A nanobody against a Puccinia DUF4219 domain-containing protein

An aspartate is the landmark of this site on the target, a DUF4219 domain-containing protein from Puccinia. It sits on a helix, between a hydrophobic patch and a threonine-rich loop. All structures and changes in binding described here come from computation, not experiment.

Target sequence: MSIPNPLKTLTTDNQNTNSQKKESNMEKISSTILKTALEAIPLLTSDNYTLWRNRMDNMLDLQGLRDSLTSELGTLTTSDDVSLRTIITSKLDSSIHPNVINHENEKNTRKIWSSITDYFASTQPANRARVFNELLDLTFN

Starting nanobody: QVQLVESGGGLVQAGGSLRLSCAASGFTVSNRAMYWYRQAPGKEREWVAAISGFGGIPEYADSVKGRFTISRDNAKNTVYLQMNSLKPEDTAVYYCYVFSGGPYWGQGTQVTVSA

Structure prediction before any mutation:
């Protein structure tokens, strides 16, 4: 059984039907855009970090949480930590998950985020250079 | 420019109630984590309550759980702290806080609870 929120009672004392309707439409549009942004985030693989990161950043910006997650001085509420952790881990391919998630970070989204960014900072430039060099060898004798 | 302005503090007897307001400008409160902190004389600033960015879920320090309620009014771009069953130990300056490209604090509003 839910206890009524006392602040909802106070908001009804300042009745403004046009303002309430405008607020409801804005919330519906924002919720639809957030769902679209979440669905646009692919599973993270070794080959798509830049795309995954860009789309993840877009979702974080919509929620006003990018700085809270990524900044050295940022903080997350417990609820936002759980929500972001659920989203982030649901977008990790099975080939990536064990390389970035361990029992030291599995309950801390900011630590998981650092683990992901560190993993791709240490491996992605080497992989790109090696693949590019292989393409050059095939193209130029 | 991010700005937070608190209001609603005052003097109240133990067992009484107050509602604090934090009017925000330079950003929208609708999907942003917002926080209340307080600082009693001679003590460090301590967290009191938060409302999450996802789903507007409230969280409370153990010392205020069941007595305080955080909420927001998106139309007014304002966050509230309803404080019920106030105790002398709730006496403090109350601050609204947001992290938005950096930390931003309001000026604070004094709450004094007399025995």
């Amino acid at each position: 059984m839910s206890i009524p929120n006392p602040l909802k009672t106070l908001t009804t004392d300042n009745q403004n039907t046009n303002s309430q309707k405008k607020e409801s439409n804005m919330e519906k549009i924002s919720s639809t855009i957030l769902k679209t942004a979440l669905e646009a985030i692919p599973l993270l693989t070794s080959d798509n970090y830049t795309l995954w990161r860009n789309r993840m950043d877009n979702m974080l910006d919509l929620q006003g949480l990018r700085d809270s997650l990524t900044s050295e001085l940022g903080t997350l509420t417990t609820s936002d930590d759980v929500s972001l952790r659920t989203i982030i881990t649901s977008k990790l391919d099975s080939s990536i998950h064990p390389n970035v998630i361990n029992h030291e970070n599995e309950k801390n989204t900011r630590k998981i985020w650092s683990s992901i960014t560190d993993y791709f900072a240490s491996t992605q430039p080497a992989n790109r250079a090696r693949v590019f060099n292989e393409l050059l060898d095939l193209t130029f004798n | 420019q991010v700005q937070l302005v608190e209001s609603g503090g005052g003097l109240v007897q133990a067992g009484g109630s107050l509602r604090l307001s934090c009017a925000a400008s330079g950003f929208t409160v609708s999907n942003r984590a917002m926080y209340w902190y307080r600082q009693a004389p001679g003590k460090e600033r301590e967290w009191v309550a938060a409302i999450s960015g996802f789903g507007g879920i409230p969280e409370y320090a153990d010392s205020v759980k069941g007595r305080f309620t955080i909420s927001r009014d998106n139309a007014k771009n304002t966050v509230y702290l309803q404080m019920n069953s106030l105790k002398p130990e709730d006496t403090a300056v109350y601050y609204c806080y947001v992290f938005s490209g950096g930390p931003y604090w309001g000026q604070g509003t004094q709450v004094t609870v007399s025995a």

Numbering is sequential along each chain, not by an antibody scheme. At the start, the binder's CDR1 lies along target Leu62 to Gly64, CDR2 covers the landmark Asp80 and its neighbors, and CDR3 rests near Asp67. Each variant is compared with the parent sequence, the best design so far, and its change is kept only if predicted binding improves.

Introduced into the parent sequence, alanine 33 to glutamine in CDR1 produces a predicted gain in binding. The alanine only grazes target Thr77 and Asp80. The pose shifts, and the glutamine packs against target Leu65, Leu76, Thr77 and Asp80 while hydrogen bonding to Ser68, Thr77 and the backbone of Thr75 and Thr77. Its length and amide tip seem to suit this polar loop, outweighing a lost contact between binder Phe99 and target Ser68. The change is kept.

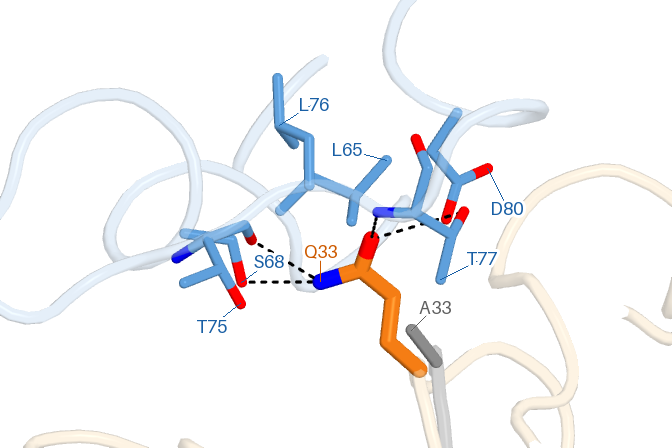
Alanine 33 to glutamine near target Leu65, Ser68, Thr75, Leu76, Thr77 and Asp80, with the old side chain gray, the new one orange and the target blue. The close-ups each come from a single predicted structure, whose polar contacts are dashed; a bond that most other predictions lack is treated as absent in the text.

If the binder is changed from phenylalanine 54 to leucine in CDR2, it is predicted to bind far less strongly. The ring lies against target Gln63, Leu65, Ser83, Leu84 and Ile87, and its backbone hydrogen bonds to Asp80. The variant has no reliable pose, which suggests that this parent depends on the ring's broad hydrophobic contact.

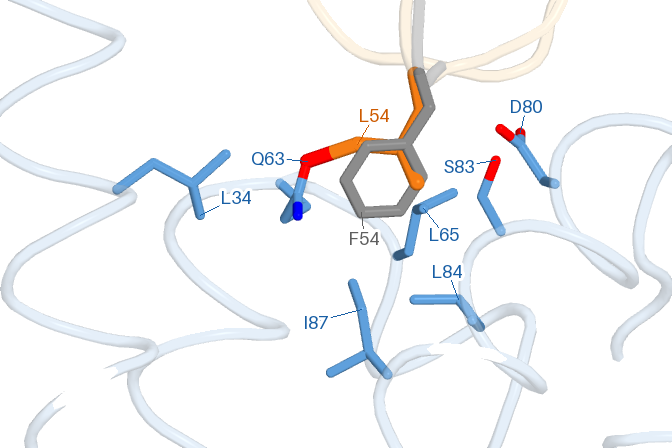
Phenylalanine 54 to leucine among target Leu34, Gln63, Leu65, Asp80, Ser83, Leu84 and Ile87.

The modelled interface for glycine 101 to serine in CDR3 is likely as good as the parent's. Both residues hydrogen bond to target Asp67 through the backbone, and the added hydroxyl finds no partner.

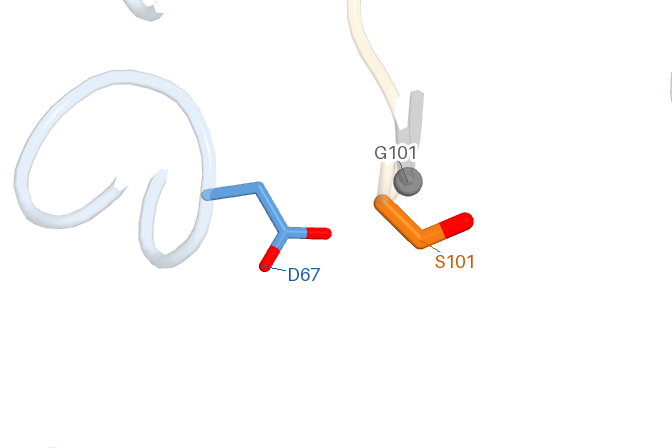
Glycine 101 to serine beside target Asp67.

Changing glutamate 59 to threonine in CDR2 produces a predicted loss in binding. The glutamate packs on target Thr77 and Thr78, hydrogen bonding to Thr78 and to the backbone of Thr78 and Ser79. Threonine is probably too short to do the same. The pose moves, leaving it brushing target Leu10, while binder Tyr35, Tyr37 and Trp47 meet target Pro6, Pro4 and Thr9, respectively.

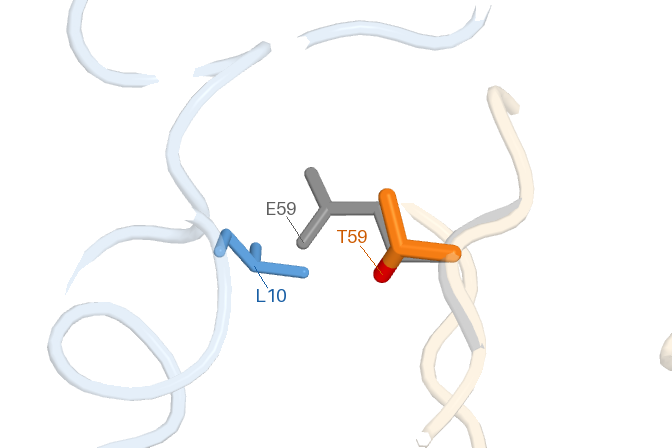
Glutamate 59 to threonine near target Leu10, with the old binder laid onto the new pose.

With serine 30 to arginine in CDR1, the binder is expected to bind more strongly. The serine has no consistent contact, whereas the arginine lightly touches target Glu23, Met26, Glu27 and Ser30. Binder Asn31 loses its hydrogen bond to the target's Leu62 backbone. A positive charge near two glutamates may help, though such faint contacts do not settle the reason. The change is carried forward.

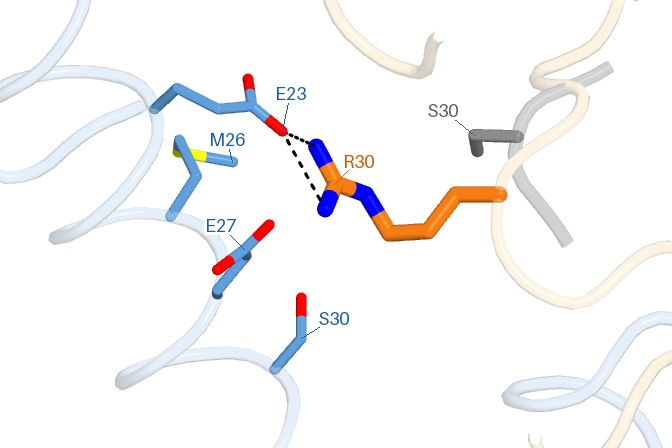
Serine 30 to arginine beside target Glu23, Met26, Glu27 and Ser30.

The modelled interface for serine 52 to arginine in CDR2 is likely far worse than the parent's. The serine just reaches target Thr77, Ser79 and Asp80, and the variant cannot be placed with confidence. Despite the nearby negative charge, there may be no room for so long a side chain.

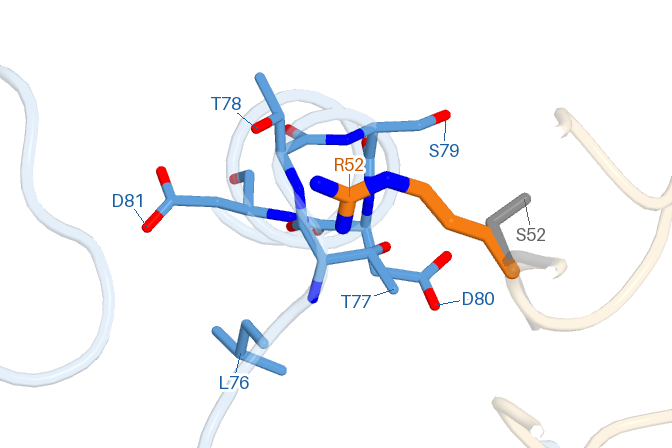
Serine 52 to arginine, laid onto the parent's pose, near target Leu76 to Asp81.

Introducing serine 100 to asparagine in CDR3 produces no net change in predicted binding. Each small polar side chain only skims target Asp67, so the interface is much as before.

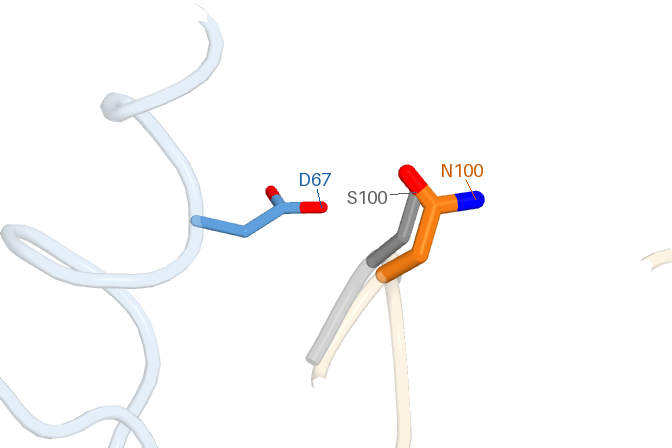
Serine 100 to asparagine beside target Asp67.

If the change is arginine 32 to serine in CDR1, the binder is predicted to bind less strongly. The arginine packs on target Gly64 and hydrogen bonds to its backbone, while the serine makes no lasting contact. Binder Asn31 regains its bond to the target's Leu62 backbone, but in this parent that apparently does not compensate.

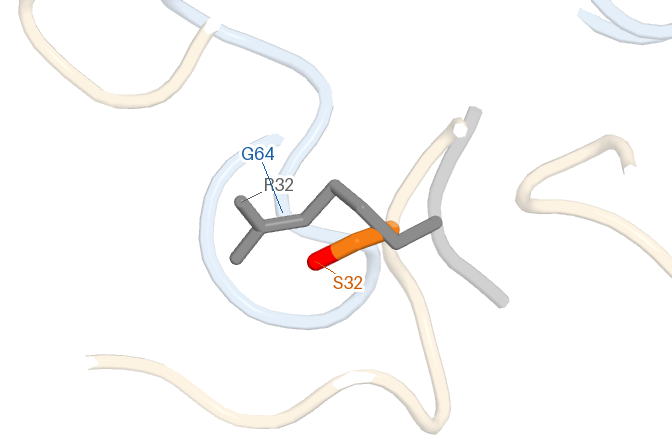
Arginine 32 to serine beside target Gly64.

The modelled interface for glycine 53 to serine in CDR2 is likely better than the parent's. The serine keeps the glycine's backbone hydrogen bond to target Asp80, packs on Leu65, and bonds to both the side chain and backbone of Gln63. A small hydroxyl seems to fit this gap well. Elsewhere, binder Arg30 settles against target Met26, and binder Asn31 and framework Asn74 hydrogen bond to target Ser30 and Glu23, respectively. This variant becomes the parent sequence.

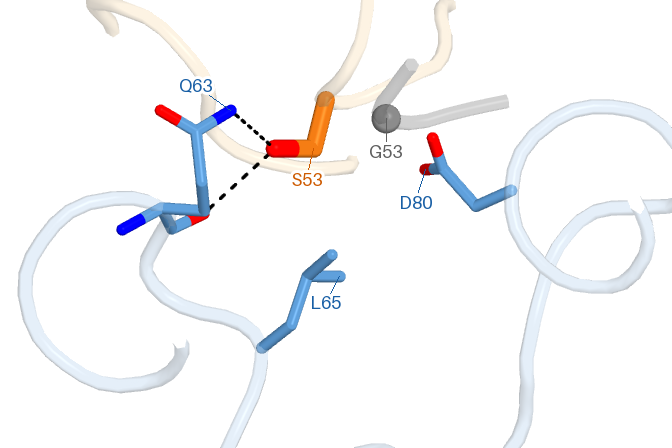
Glycine 53 to serine among target Gln63, Leu65 and Asp80.

Introduced into this parent, phenylalanine 54 to aspartate produces a large predicted loss in binding. No dependable pose remains. The likely cause is that a short, charged side chain replaces the ring against target Leu65, Leu84 and Ile87, close to the like charge of Asp80.

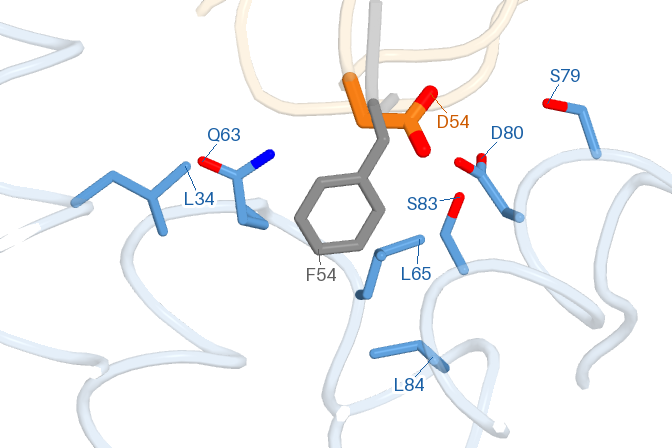
Phenylalanine 54 to aspartate, laid onto the parent's pose, among target Leu34, Gln63, Leu65, Asp80, Ser83 and Leu84.

With phenylalanine 99 to threonine in CDR3, the binder is expected to bind about as strongly. The ring spans target Asp67, Ser71, Leu73 and Gly74, but threonine reaches only Asp67, and binder Asn74 loses its bond to target Glu23. The ring's spread over this loop appears to add little.

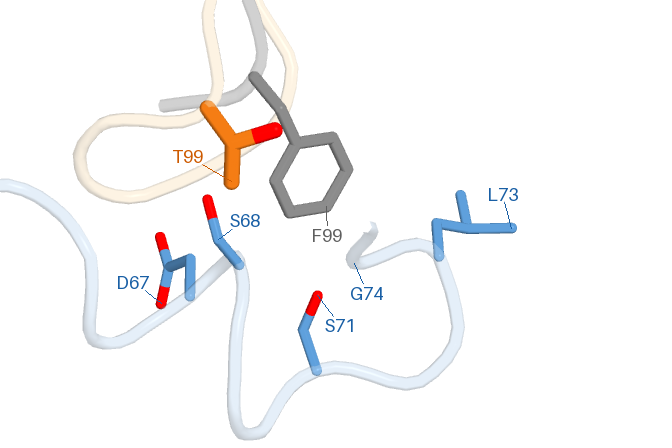
Phenylalanine 99 to threonine near target Asp67, Ser68, Ser71, Leu73 and Gly74.

The modelled interface for arginine 32 to serine, now alongside Ser53, is likely on a par with the parent's. Here the arginine only packs on target Gly64, without the hydrogen bond, so there may be less to lose than before. The serine grazes target Gln63, and binder Asn31 trades its bond to target Ser30 for a backbone bond with Gly64. Binder Arg30 loses its packing on target Met26 and the salt bridge it has in this parent with Glu23, a residue that the like-charged binder Asp73 now approaches.

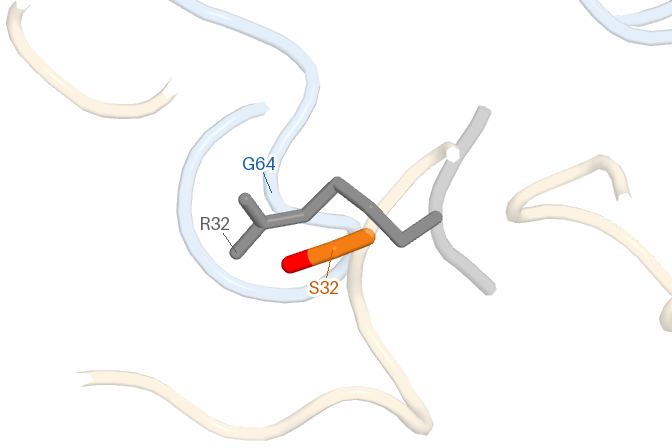
Arginine 32 to serine beside target Gly64.

Changing phenylalanine 54 to leucine in the current parent produces no net change in predicted binding. Leucine keeps the backbone bond to target Asp80 and the packing on Gln63, Leu65, Ser83 and Leu84, missing only Ile87. The same change was very costly before Arg30 and Ser53 arrived. Their added support may let a smaller hydrophobic residue suffice, though neither is tested alone for this effect.

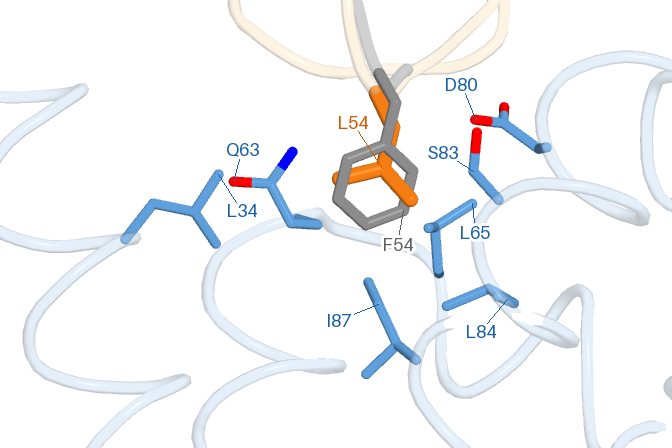
Phenylalanine 54 to leucine among target Leu34, Gln63, Leu65, Asp80, Ser83, Leu84 and Ile87.

If the change is arginine 30 to phenylalanine, the binder is predicted to bind about as strongly. The salt bridge to target Glu23 and packing on Met26 give way to packing on Glu27 and Ser30. Binder Arg32 leaves target Gly64, and binder Asn74 loses its bond to target Glu23. Since an uncharged ring serves equally, reaching this helix may matter more than charge.

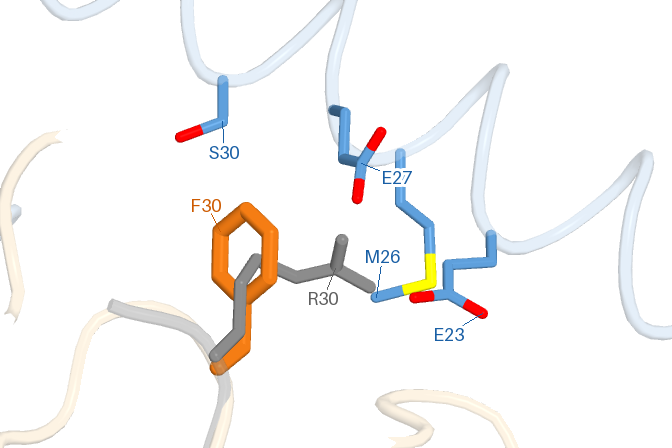
Arginine 30 to phenylalanine beside target Glu23, Met26, Glu27 and Ser30.

The modelled interface for arginine 32 to histidine is likely equal to the parent's. Both residues pack on target Gly64. Binder Asn31 exchanges its bond to target Ser30 for bonds to the Leu62 and Gly64 backbone, while binder Arg30 and Asn74 lose their respective contacts with target Met26 and Glu23. These shifts seem to cancel.

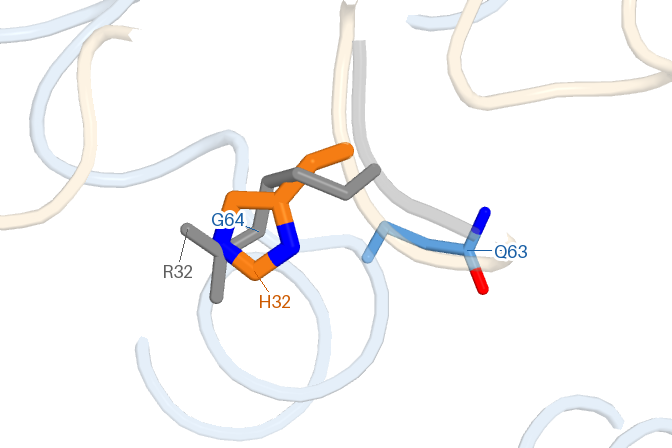
Arginine 32 to histidine beside target Gln63 and Gly64.

Introducing arginine 32 to tyrosine produces no net change in predicted binding. The ring packs on target Gly64 as the arginine does. Binder Asn31 again moves from target Ser30 to the Leu62 backbone, and the same contacts with Met26 and Glu23 lapse. This parent appears not to need a charge at position 32.

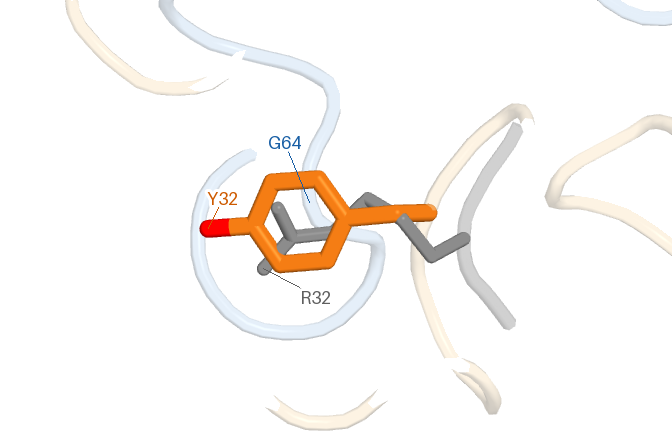
Arginine 32 to tyrosine beside target Gly64.

With phenylalanine 99 to tyrosine, the binder is expected to bind about as strongly. Both rings cover target Asp67, Ser71, Leu73 and Gly74, and the hydroxyl adds no hydrogen bond. Binder Arg30 slips off target Met26 at no evident cost.

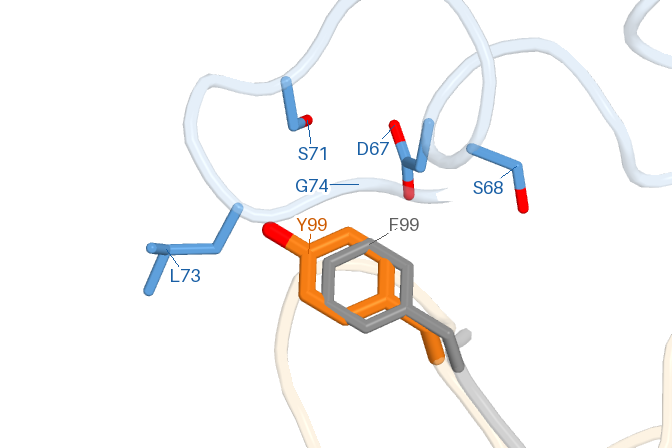
Phenylalanine 99 to tyrosine near target Asp67, Ser68, Ser71, Leu73 and Gly74.

The best design combines alanine 33 to glutamine, serine 30 to arginine and glycine 53 to serine. It has a confidently modelled interface and is predicted to bind far better than the starting nanobody.

Final nanobody: QVQLVESGGGLVQAGGSLRLSCAASGFTVRNRQMYWYRQAPGKEREWVAAISSFGGIPEYADSVKGRFTISRDNAKNTVYLQMNSLKPEDTAVYYCYVFSGGPYWGQGTQVTVSA

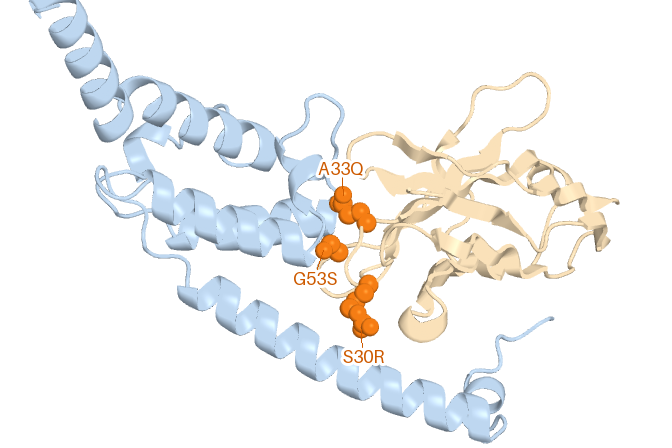
The whole final complex, with the target pale blue, the binder pale orange and the side chains that differ from the start as orange spheres.

The predictions favor a hydrophobic anchor surrounded by hydrogen bonds. Binder position 54 needs a nonpolar side chain against target Leu65 and Leu84, with phenylalanine the safest and leucine adequate only in the improved design. Around it, the models prefer serine at 53 for target Gln63 and Asp80, glutamine at 33 for Ser68 and Thr75 to Thr77, and glutamate at 59 for Thr78 and Ser79. Position 30 benefits from a large side chain, arginine or phenylalanine, that reaches the target helix from Glu23 to Ser30.

Binder positions 99 to 101 tolerate the changes tried, as does 32 once Ser53 is present, but none of those changes brings a predicted gain. The predictions argue against aspartate at 54, a bulky residue such as arginine at 52, and shortening the glutamate at 59.